# Substitutions in an antibody Fv against bacterial methylthioribose-1-phosphate isomerase

Target sequence: MDETRPRNQGSQLTAFELGQNGVPHTIIADNTGGHLMQHGMVDMVIVGSDRTTAQGDVANKIGTYLKAVAAFDNGVPFYAALPTFSIDLKIKDGLREIPIETRGEEEIKYMTGLTCDGRTETILIAPEQSRAVNYGFDVTPAHLVTALITERGICKASEEAIKTLFLNQ

Starting Fv, with heavy (H:) and light (L:) chains each numbered sequentially: VH: QVQLVQSGAEVKKPGASVKVSCKGSGYPVWIAQIHWVRQAPGQRLEWIGEIISHRDTIKYNQKFKGRVTLTVDISASTAYMELSSLRSEDTAVYYCARGFPRGRLDIWGQGTLVTVSS VL: DVVMTQSPLSLPVTPGEPASISCRSSQSLVNSNGYNVLNWYLQKPGQSPQLLIFGVSNRASGVPDRFSGSGSGTDFTLKISRVEAEDVGVYYCMQSLNSLLTFGQGTKVEIK

In silico complex, binder last:
């Protein structure tokens, strides 16, 4: 799993929960996935989805699209696990219709953590005068998504399959 | 409990066709690769082909030159291999296997004996 | 086609002894990403094949650490540090360069 810079949700929250449940895991730097896939070290990629369109485009944490492209190039299956209530049936083309908000540049330029003596500190890690651009999300087009995994079942990332998923009980 | 369960043994005459099924239990077969491999009595394993239904990709070993057809029924979570114009040398155990890139065949079906005799 | 050649074809062993199986390919198995596309399978008596080693040296899930793989290019080796009775069967190397799969002849390991 990635460290998920800049908010570090992967290295902080997910690693803690997996550790609490005794699940073997390894934190990797962001962008390491392509290297691992090239070397045959990855069976599959599983990501979440913050919003999925009617045709199966997946909006998720920034960097998801890069993983999908690397998975596709290496023949590694790429799945999106999501609740069906996150599927927005009113939106079809995610690249055109999902606005991707920017976030504060301070999330890029500063890092917060525990010191060795237990204090929480926030430090500047980039030149003060440098500008940073921070996008929280990207969009993975449906053709890069092997399957959607939902509480209603597993389906193709396609308009027809998603419609069928909602028609089934 | 991810399994691949194959159809039962078959006895065929030369020139006939056989269709072997491979049903996924515990996972939908179309989300990963399905490979077909056979083993004649006393012989090595021989790759027949692969189908990657989510990428609309099918690849065949040229040795079977137009005699083999691989399909997947998505709704039934079942892969099929059909071999036509059977010869006595096609007598073998036929396996299906779940595949990932670079030939990682991690789950194998139990095998289907196909006997071709007159 | 890439031809895979195994040696020996028959390997009787005494329990607790090491075993070594050689696999040679007719051409380099290094793909464009530098990965050696060489895997090992074990077929125990009366069973389907099972994945043992992938990518030359990576053990599949549940495979004991007495199994190890090594090699590169055209020459590969599977080693069993201490053979146990459950290790009997036929071992196959397999290449997947260019997504065309070919297997070696098999090496029958049996207890003597």
């Amino acid at each position: 799993m990635d460290e998920t810079r800049p908010r570090n949700q992967g290295s902080q929250l997910t690693a803690f929960e997996l550790g609490q449940n005794g699940v073997p895991h390894t934190i990797i730097a962001d962008n390491t996935g392509g290297h691992l896939m090239q070397h045959g070290m990855v069976d599959m990629v599983i990501v979440g989805s913050d919003r999925t369109t009617a045709q199966g485009d997946v909006a998720n944490k920034i960097g998801t699209y890069l993983k999908a492209v690397a998975a596709f190039d290496n023949g590694v299956p790429f799945y999106a696990a999501l609740p069906t209530f996150s599927i927005d049936l009113k939106i079809k083309d995610g690249l055109r219709e999902i606005p991707i908000e920017t976030r504060g540049e301070e999330e890029i330029k500063y890092m917060t953590g525990l010191t060795c003596d237990g204090r929480t500190e926030t430090i500047l890690i980039a030149p003060e005068q440098s500008r940073a651009v921070n996008y929280g999300f990207d969009v993975t087009p449906a053709h890069l998504v092997t399957a959607l995994i939902t509480e209603r079942g597993i389906c193709k990332a396609s308009e027809e399959a998603i419609k069928t998923l909602f028609l089934n009980q | 409990q991810v399994q691949l369960v194959q159809s039962g043994a078959e006895v065929k005459k030369p020139g006939a066709s056989v269709k072997v099924s491979c049903k996924g239990s515990g996972y939908p077969v179309w989300i990963a690769q399905i490979h077909w491999v056979r083993q004649a009595p006393g012989q090595r394993l021989e790759w027949i082909g692969e189908i990657i239904s989510h990428r609309d990709t099918i690849k065949y070993n040229q040795k079977f030159k137009g005699r083999v057809t691989l399909t997947v029924d998505i709704s039934a979570s079942t892969a099929y291999m059909e071999l036509s114009s059977l010869r006595s040398e096609d007598t073998a155990v036929y396996y299906c296997a779940r595949g990932f890139p670079r030939g990682r065949l991690d789950i194998w079906g139990q095998g289907t004996l196909v006997t071709v005799s007159s | 086609d890439v031809v895979m050649t195994q040696s020996p074809l028959s390997l009787p062993v005494t329990p607790g002894e090491p075993a070594s199986i050689s696999c040679r390919s007719s051409q380099s198995l290094v793909n464009s990403n530098g990965y050696n596309v060489l895997n090992w399978y074990l077929q125990k008596p009366g069973q389907s094949p099972q994945l043992l080693i992938f990518g030359v040296s990576n053990r599949a899930s549940g495979v004991p650490d007495r199994f190890s793989g090594s090699g590169s290019g055209t020459d590969f080796t599977l080693k069993i540090s201490r053979v146990e009775a459950e290790d009997v069967g036929v071992y196959y190397c397999m290449q997947s360069l260019n997504s065309l799969l070919t297997f070696g002849q098999g090496t029958k390991v049996e207890i003597k």

All structures and effects described here are computational predictions judged at the binding interface, not measurements.

## Round 1: H:Ile31 to Tyr

In CDR-H1, H:Ile31 rests against target Tyr79 and hydrogen-bonds to it through the backbone. Tyrosine is predicted to impair binding severely. No reliable pose emerges, perhaps because the larger ring does not fit, and the starting design remains the parent sequence.

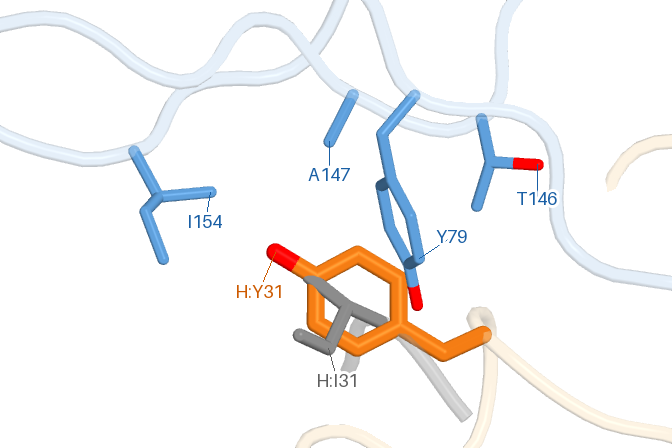
H:Ile31 to Tyr, with the old side chain gray, the new one orange, and target Tyr79, Thr146, Ala147 and Ile154 blue. Only one of the repeated predictions is pictured each time, with dashes for its possible hydrogen bonds; the text goes by what most predictions agree on, which may be fewer bonds.

## Round 2: H:Arg102 to Gln and H:Arg104 to Asn

In CDR-H3, H:Arg102 touches target Gly40, while H:Arg104 forms a salt bridge with target Asp43. The predicted effect of two neutral amides is strongly negative, and both are dropped. The complex cannot be modelled confidently. Losing the charge pair is a plausible cause, though the substitutions cannot be separated.

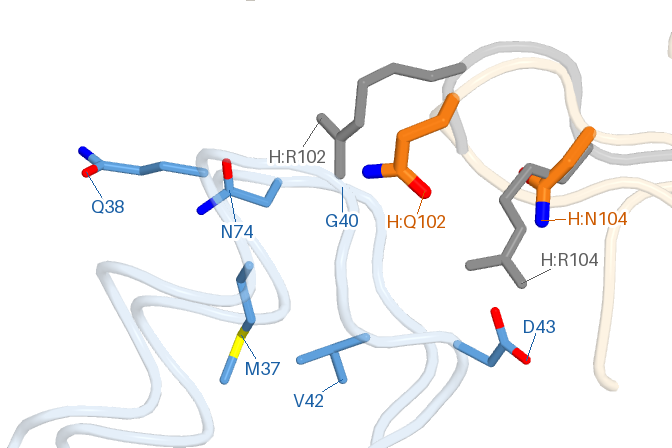
H:Arg102 to Gln and H:Arg104 to Asn, overlaid on the parent pose near target Gly40 and Asp43.

## Round 3: H:Arg104 to Lys and L:Tyr35 to Ser

H:Arg104 pairs with target Asp43, and L:Tyr35 in CDR-L1 lies against target His39 and Gly40. Together, the substitutions are predicted to improve binding, and both enter the parent sequence.

Lysine keeps the salt bridge, serine hydrogen-bonds to target His39, and H:Arg102 gains contact with that histidine. A small polar residue may suit this spot better than a ring, but neither substitution can be credited alone.

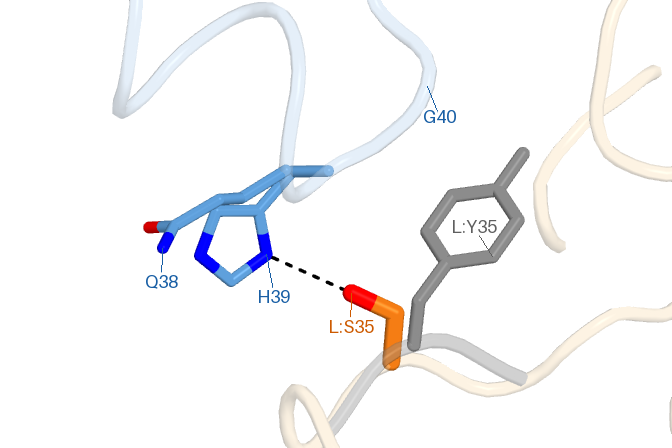
L:Tyr35 to Ser beside target Gln38, His39 and Gly40.

## Round 4: H:Trp30 to Phe and H:Ile31 to Ala

In CDR-H1, H:Trp30 covers target Ala147, Ile154, Cys155 and Lys156, while H:Ile31 meets target Tyr79. The smaller pair is predicted to diminish binding and is set aside.

Phenylalanine reaches the same residues, and alanine retains the backbone hydrogen bond but loses its packing. H:Tyr27 now engages target Tyr79, while H:Lys104 fits less closely against target Asp43. Reduced nonpolar burial may explain the decline.

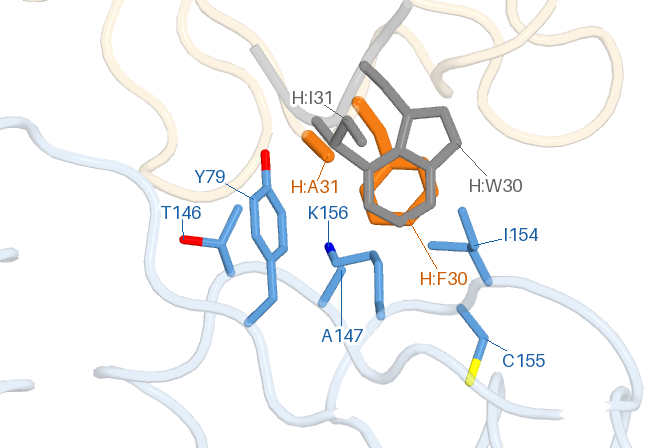
H:Trp30 to Phe and H:Ile31 to Ala near target Tyr79, Ala147 and Ile154.

## Round 5: H:His54 to Tyr

H:His54 in CDR-H2 contacts target Thr146. Tyrosine is predicted to boost binding and is carried forward. It keeps that contact, leans on target Pro77 and hydrogen-bonds to the backbone of target Gly75, although H:Arg102 leaves target Gly40. Aromatic rings pair well with proline, and the hydroxyl probably supplies useful extra reach.

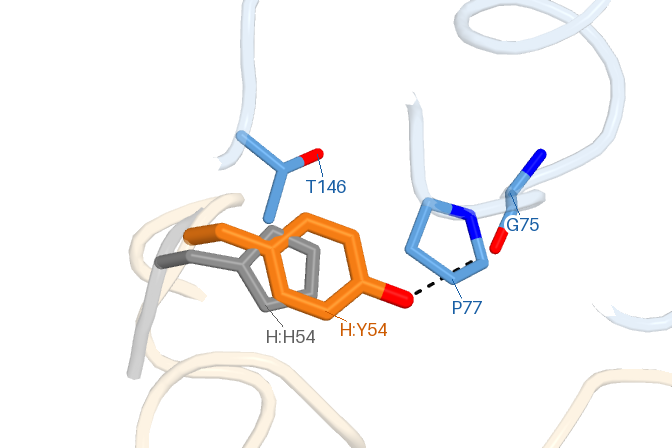
H:His54 to Tyr with target Gly75, Pro77 and Thr146.

## Round 6: H:Tyr54 to Glu

H:Tyr54 now spans target Gly75, Pro77 and Thr146. Glutamate is predicted to be highly deleterious, so tyrosine stays. There is no dependable pose, but a flexible carboxylate seems a poor replacement for a ring against proline.

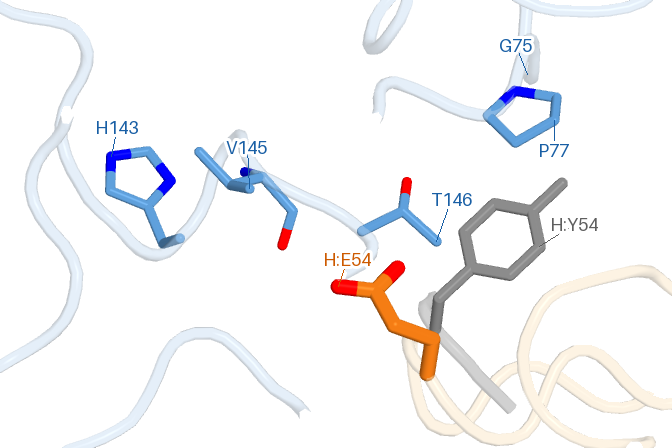
H:Tyr54 to Glu near target Gly75, Pro77 and Thr146.

## Round 7: H:Arg55 to Leu

H:Arg55 in CDR-H2 lies along target Phe72 and hydrogen-bonds to its backbone. Leucine is predicted to be neutral, leaving the parent sequence unchanged. It preserves the packing without the hydrogen bond, suggesting that nonpolar contact matters more here than charge.

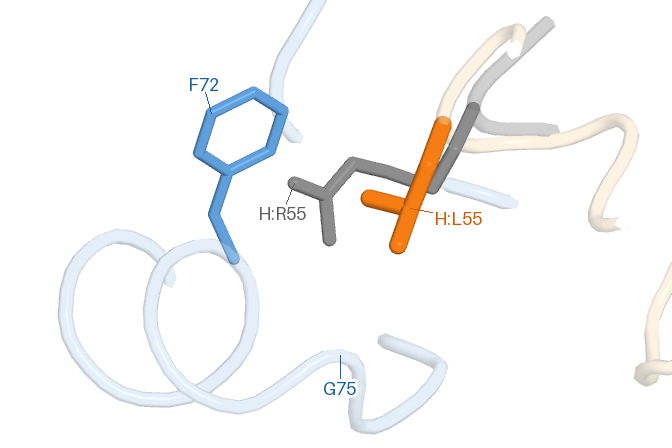
H:Arg55 to Leu beside target Phe72 and Gly75.

## Round 8: H:Pro28 to Phe and H:Lys104 to His

H:Pro28 in CDR-H1 touches target Ile154, and H:Lys104 pairs with target Asp43. The predicted effect is strongly negative, and neither substitution is kept. The binding pose is uncertain. Mostly uncharged histidine could forfeit the salt bridge, or phenylalanine could disturb a loop shaped by proline.

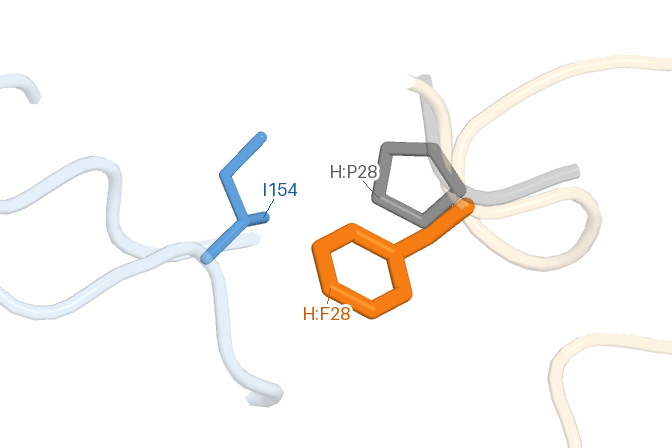
H:Pro28 to Phe next to target Ile154.

## Round 9: H:Trp30 to Val

H:Trp30 lies across target Ala147 and Ile154 through Lys156. Valine is predicted to diminish binding sharply and is discarded. No trustworthy pose results. Hydrophobicity alone seems insufficient, probably because a short, branched side chain cannot cover this strand surface.

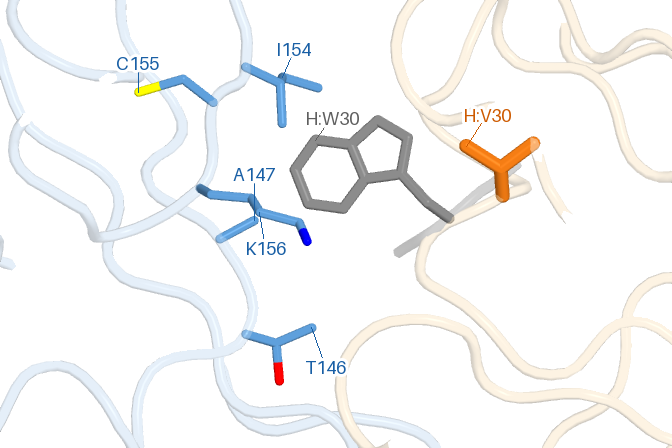
H:Trp30 to Val, overlaid on the parent pose near target Ala147 and Ile154 through Lys156.

## Round 10: H:Tyr54 to Arg

H:Tyr54 combines packing against target Pro77 and Thr146 with a hydrogen bond to target Gly75. Arginine is predicted to impair binding greatly and is not retained. Its placement is unresolved. Although it can donate hydrogen bonds, it may lack the shape that this site favors.

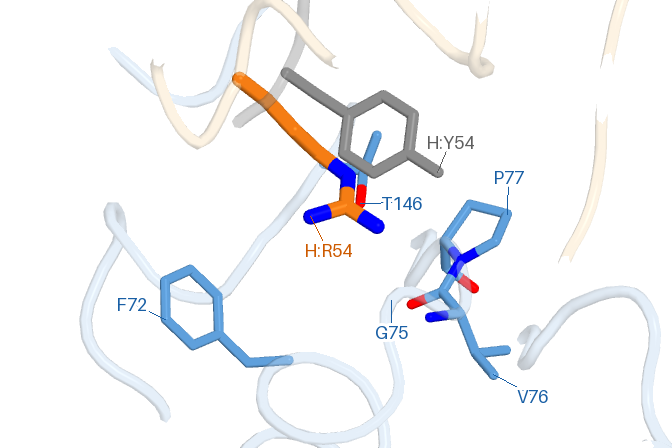
H:Tyr54 to Arg near target Gly75, Pro77 and Thr146.

## Round 11: L:Asn33 to Thr

L:Asn33 in CDR-L1 contacts target Gln38. The predicted effect of threonine is negligible, so asparagine stays. Threonine maintains the contact and hydrogen-bonds to that residue's backbone, suggesting that either small polar side chain can serve.

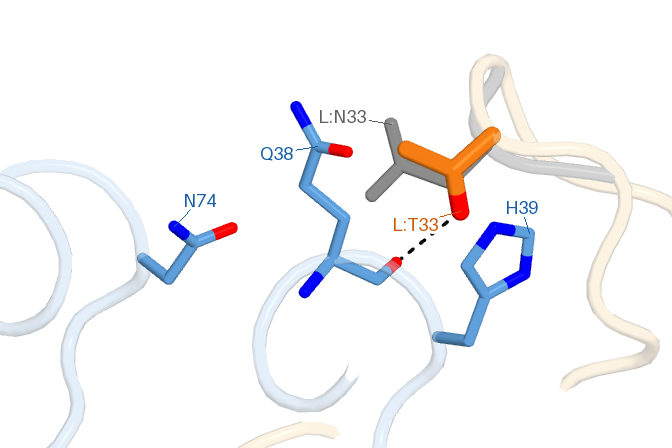
L:Asn33 to Thr with target Gln38, His39 and Asn74.

## Round 12: H:Tyr54 to Arg and H:Arg102 to His

In the parent sequence, H:Tyr54 and H:Arg102 hydrogen-bond to the target backbone at Gly75 and Gln38, respectively. The pair is predicted to be strongly deleterious and is dropped. No convincing complex forms in the model. Because H:Tyr54 to Arg fares similarly alone, this says little about histidine.

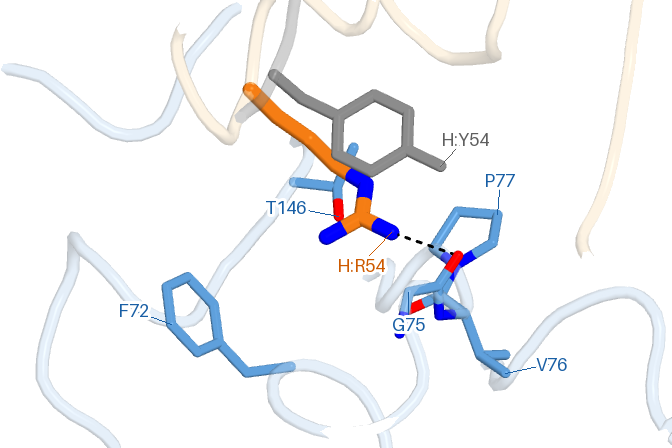
H:Tyr54 to Arg amid target Phe72, Gly75, Val76, Pro77 and Thr146.

## Round 13: H:Pro28 to Asp and H:Trp30 to Pro

Both original residues touch target Ile154, with H:Trp30 also covering its neighbors. The substitutions are predicted to impair binding severely, and the parent sequence stands. Without a reliable pose the cause is uncertain, but removing the broad ring and placing a charge near isoleucine could both contribute.

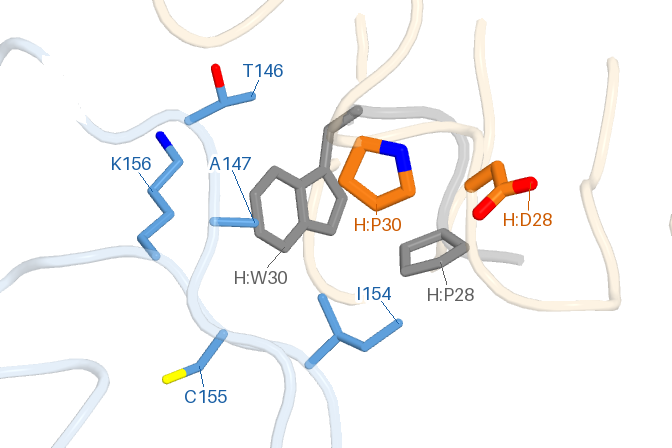
H:Pro28 to Asp and H:Trp30 to Pro, overlaid on the parent pose near target Ala147 and Ile154.

## Round 14: H:Trp30 to Asp

Here H:Trp30, over the target patch around Ile154, changes alone. The predicted effect is strongly negative, so tryptophan remains.

Aspartate finds no lasting contact and the pose shifts. H:Tyr54 moves from target Gly75 and Pro77 to Ala147 and Ile154, while H:Asp56 forms a salt bridge with target Lys156. This suggests that tryptophan helps hold the antibody in register.

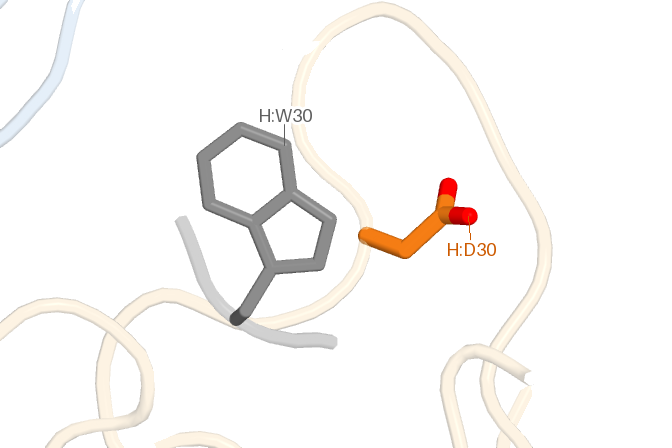
H:Trp30 to Asp, with the parent overlaid on the new pose and no target residue close enough to draw.

## Round 15: H:Lys104 to Arg and L:Ser35 to Lys

H:Lys104 pairs with target Asp43, and L:Ser35 hydrogen-bonds to target His39. The combination is predicted to diminish binding and is not adopted. Arginine preserves the salt bridge, whereas L:Lys35 touches the histidine without a hydrogen bond. That loss may matter, though neither substitution is tested alone.

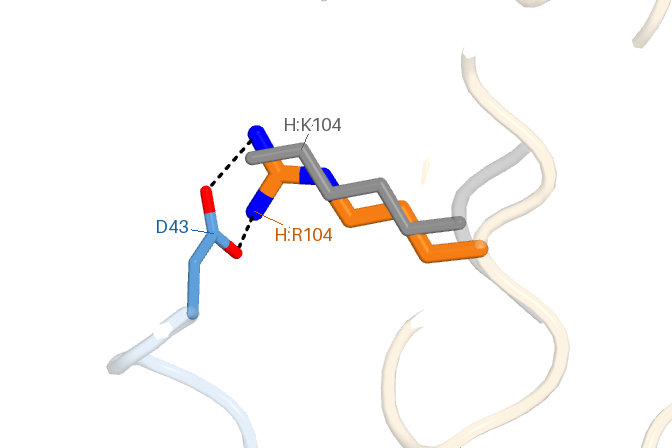
H:Lys104 to Arg opposite target Asp43.

## Round 16: H:Arg102 to Phe

H:Arg102 donates a hydrogen bond to the backbone of target Gln38. Phenylalanine is predicted to be beneficial and joins the parent sequence. Its ring settles across target Gln38, His39 and Gly40, and H:Lys104 gains a hydrogen bond to that glycine's backbone. Broader packing probably outweighs the lost polar contact.

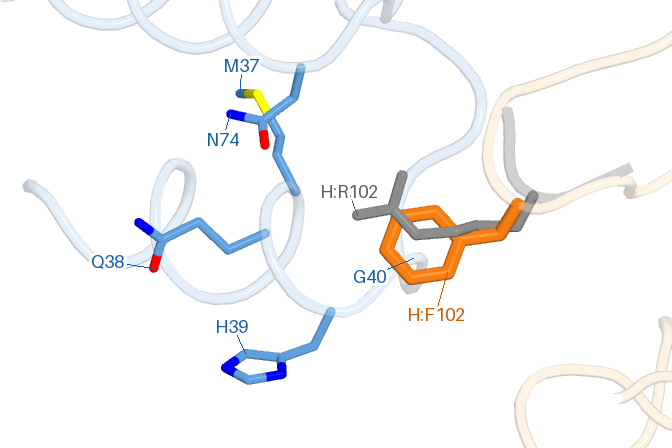
H:Arg102 to Phe beside target Gln38, His39 and Gly40.

## The final design

Best sequence overall: VH: QVQLVQSGAEVKKPGASVKVSCKGSGYPVWIAQIHWVRQAPGQRLEWIGEIISYRDTIKYNQKFKGRVTLTVDISASTAYMELSSLRSEDTAVYYCARGFPFGKLDIWGQGTLVTVSS VL: DVVMTQSPLSLPVTPGEPASISCRSSQSLVNSNGSNVLNWYLQKPGQSPQLLIFGVSNRASGVPDRFSGSGSGTDFTLKISRVEAEDVGVYYCMQSLNSLLTFGQGTKVEIK

This design carries H:His54 to Tyr, H:Arg102 to Phe, H:Arg104 to Lys and L:Tyr35 to Ser. Together they are predicted to improve binding greatly over the start, with a confidently modelled interface.

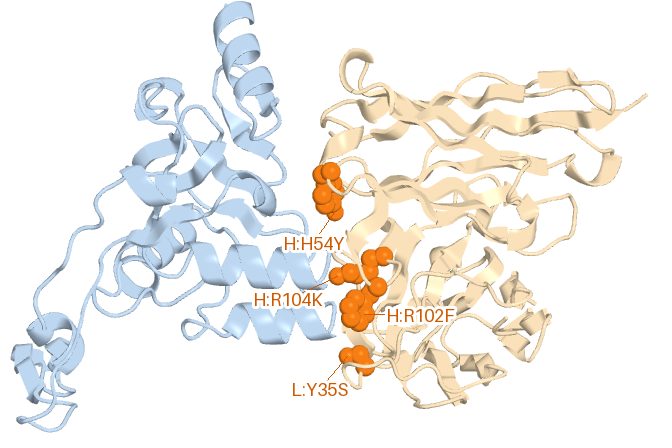
The final complex, with the target pale blue, the binder pale orange and side chains that differ from the start as orange spheres.

## What this target wants from a binder

The predictions favor an aromatic residue in each heavy-chain loop: H:Trp30 over the target strands at Ala147 and Ile154, H:Tyr54 against target Pro77 with a hydrogen bond to Gly75, and H:Phe102 across target Gln38 through Gly40. H:Pro28 and H:Ile31 add nonpolar contact, as do the untested H:Phe100 and H:Pro101.

They also favor a positive side chain at H:104, facing target Asp43, and a small hydrogen-bonding one at L:35, facing target His39, although both preferences rest on paired substitutions. H:55 tolerates leucine and L:33 tolerates threonine.

The changes to avoid, by these predictions, are small or acidic residues at H:30, charged residues at H:54, a bulky ring at H:31 and, probably, loss of the charge at H:104.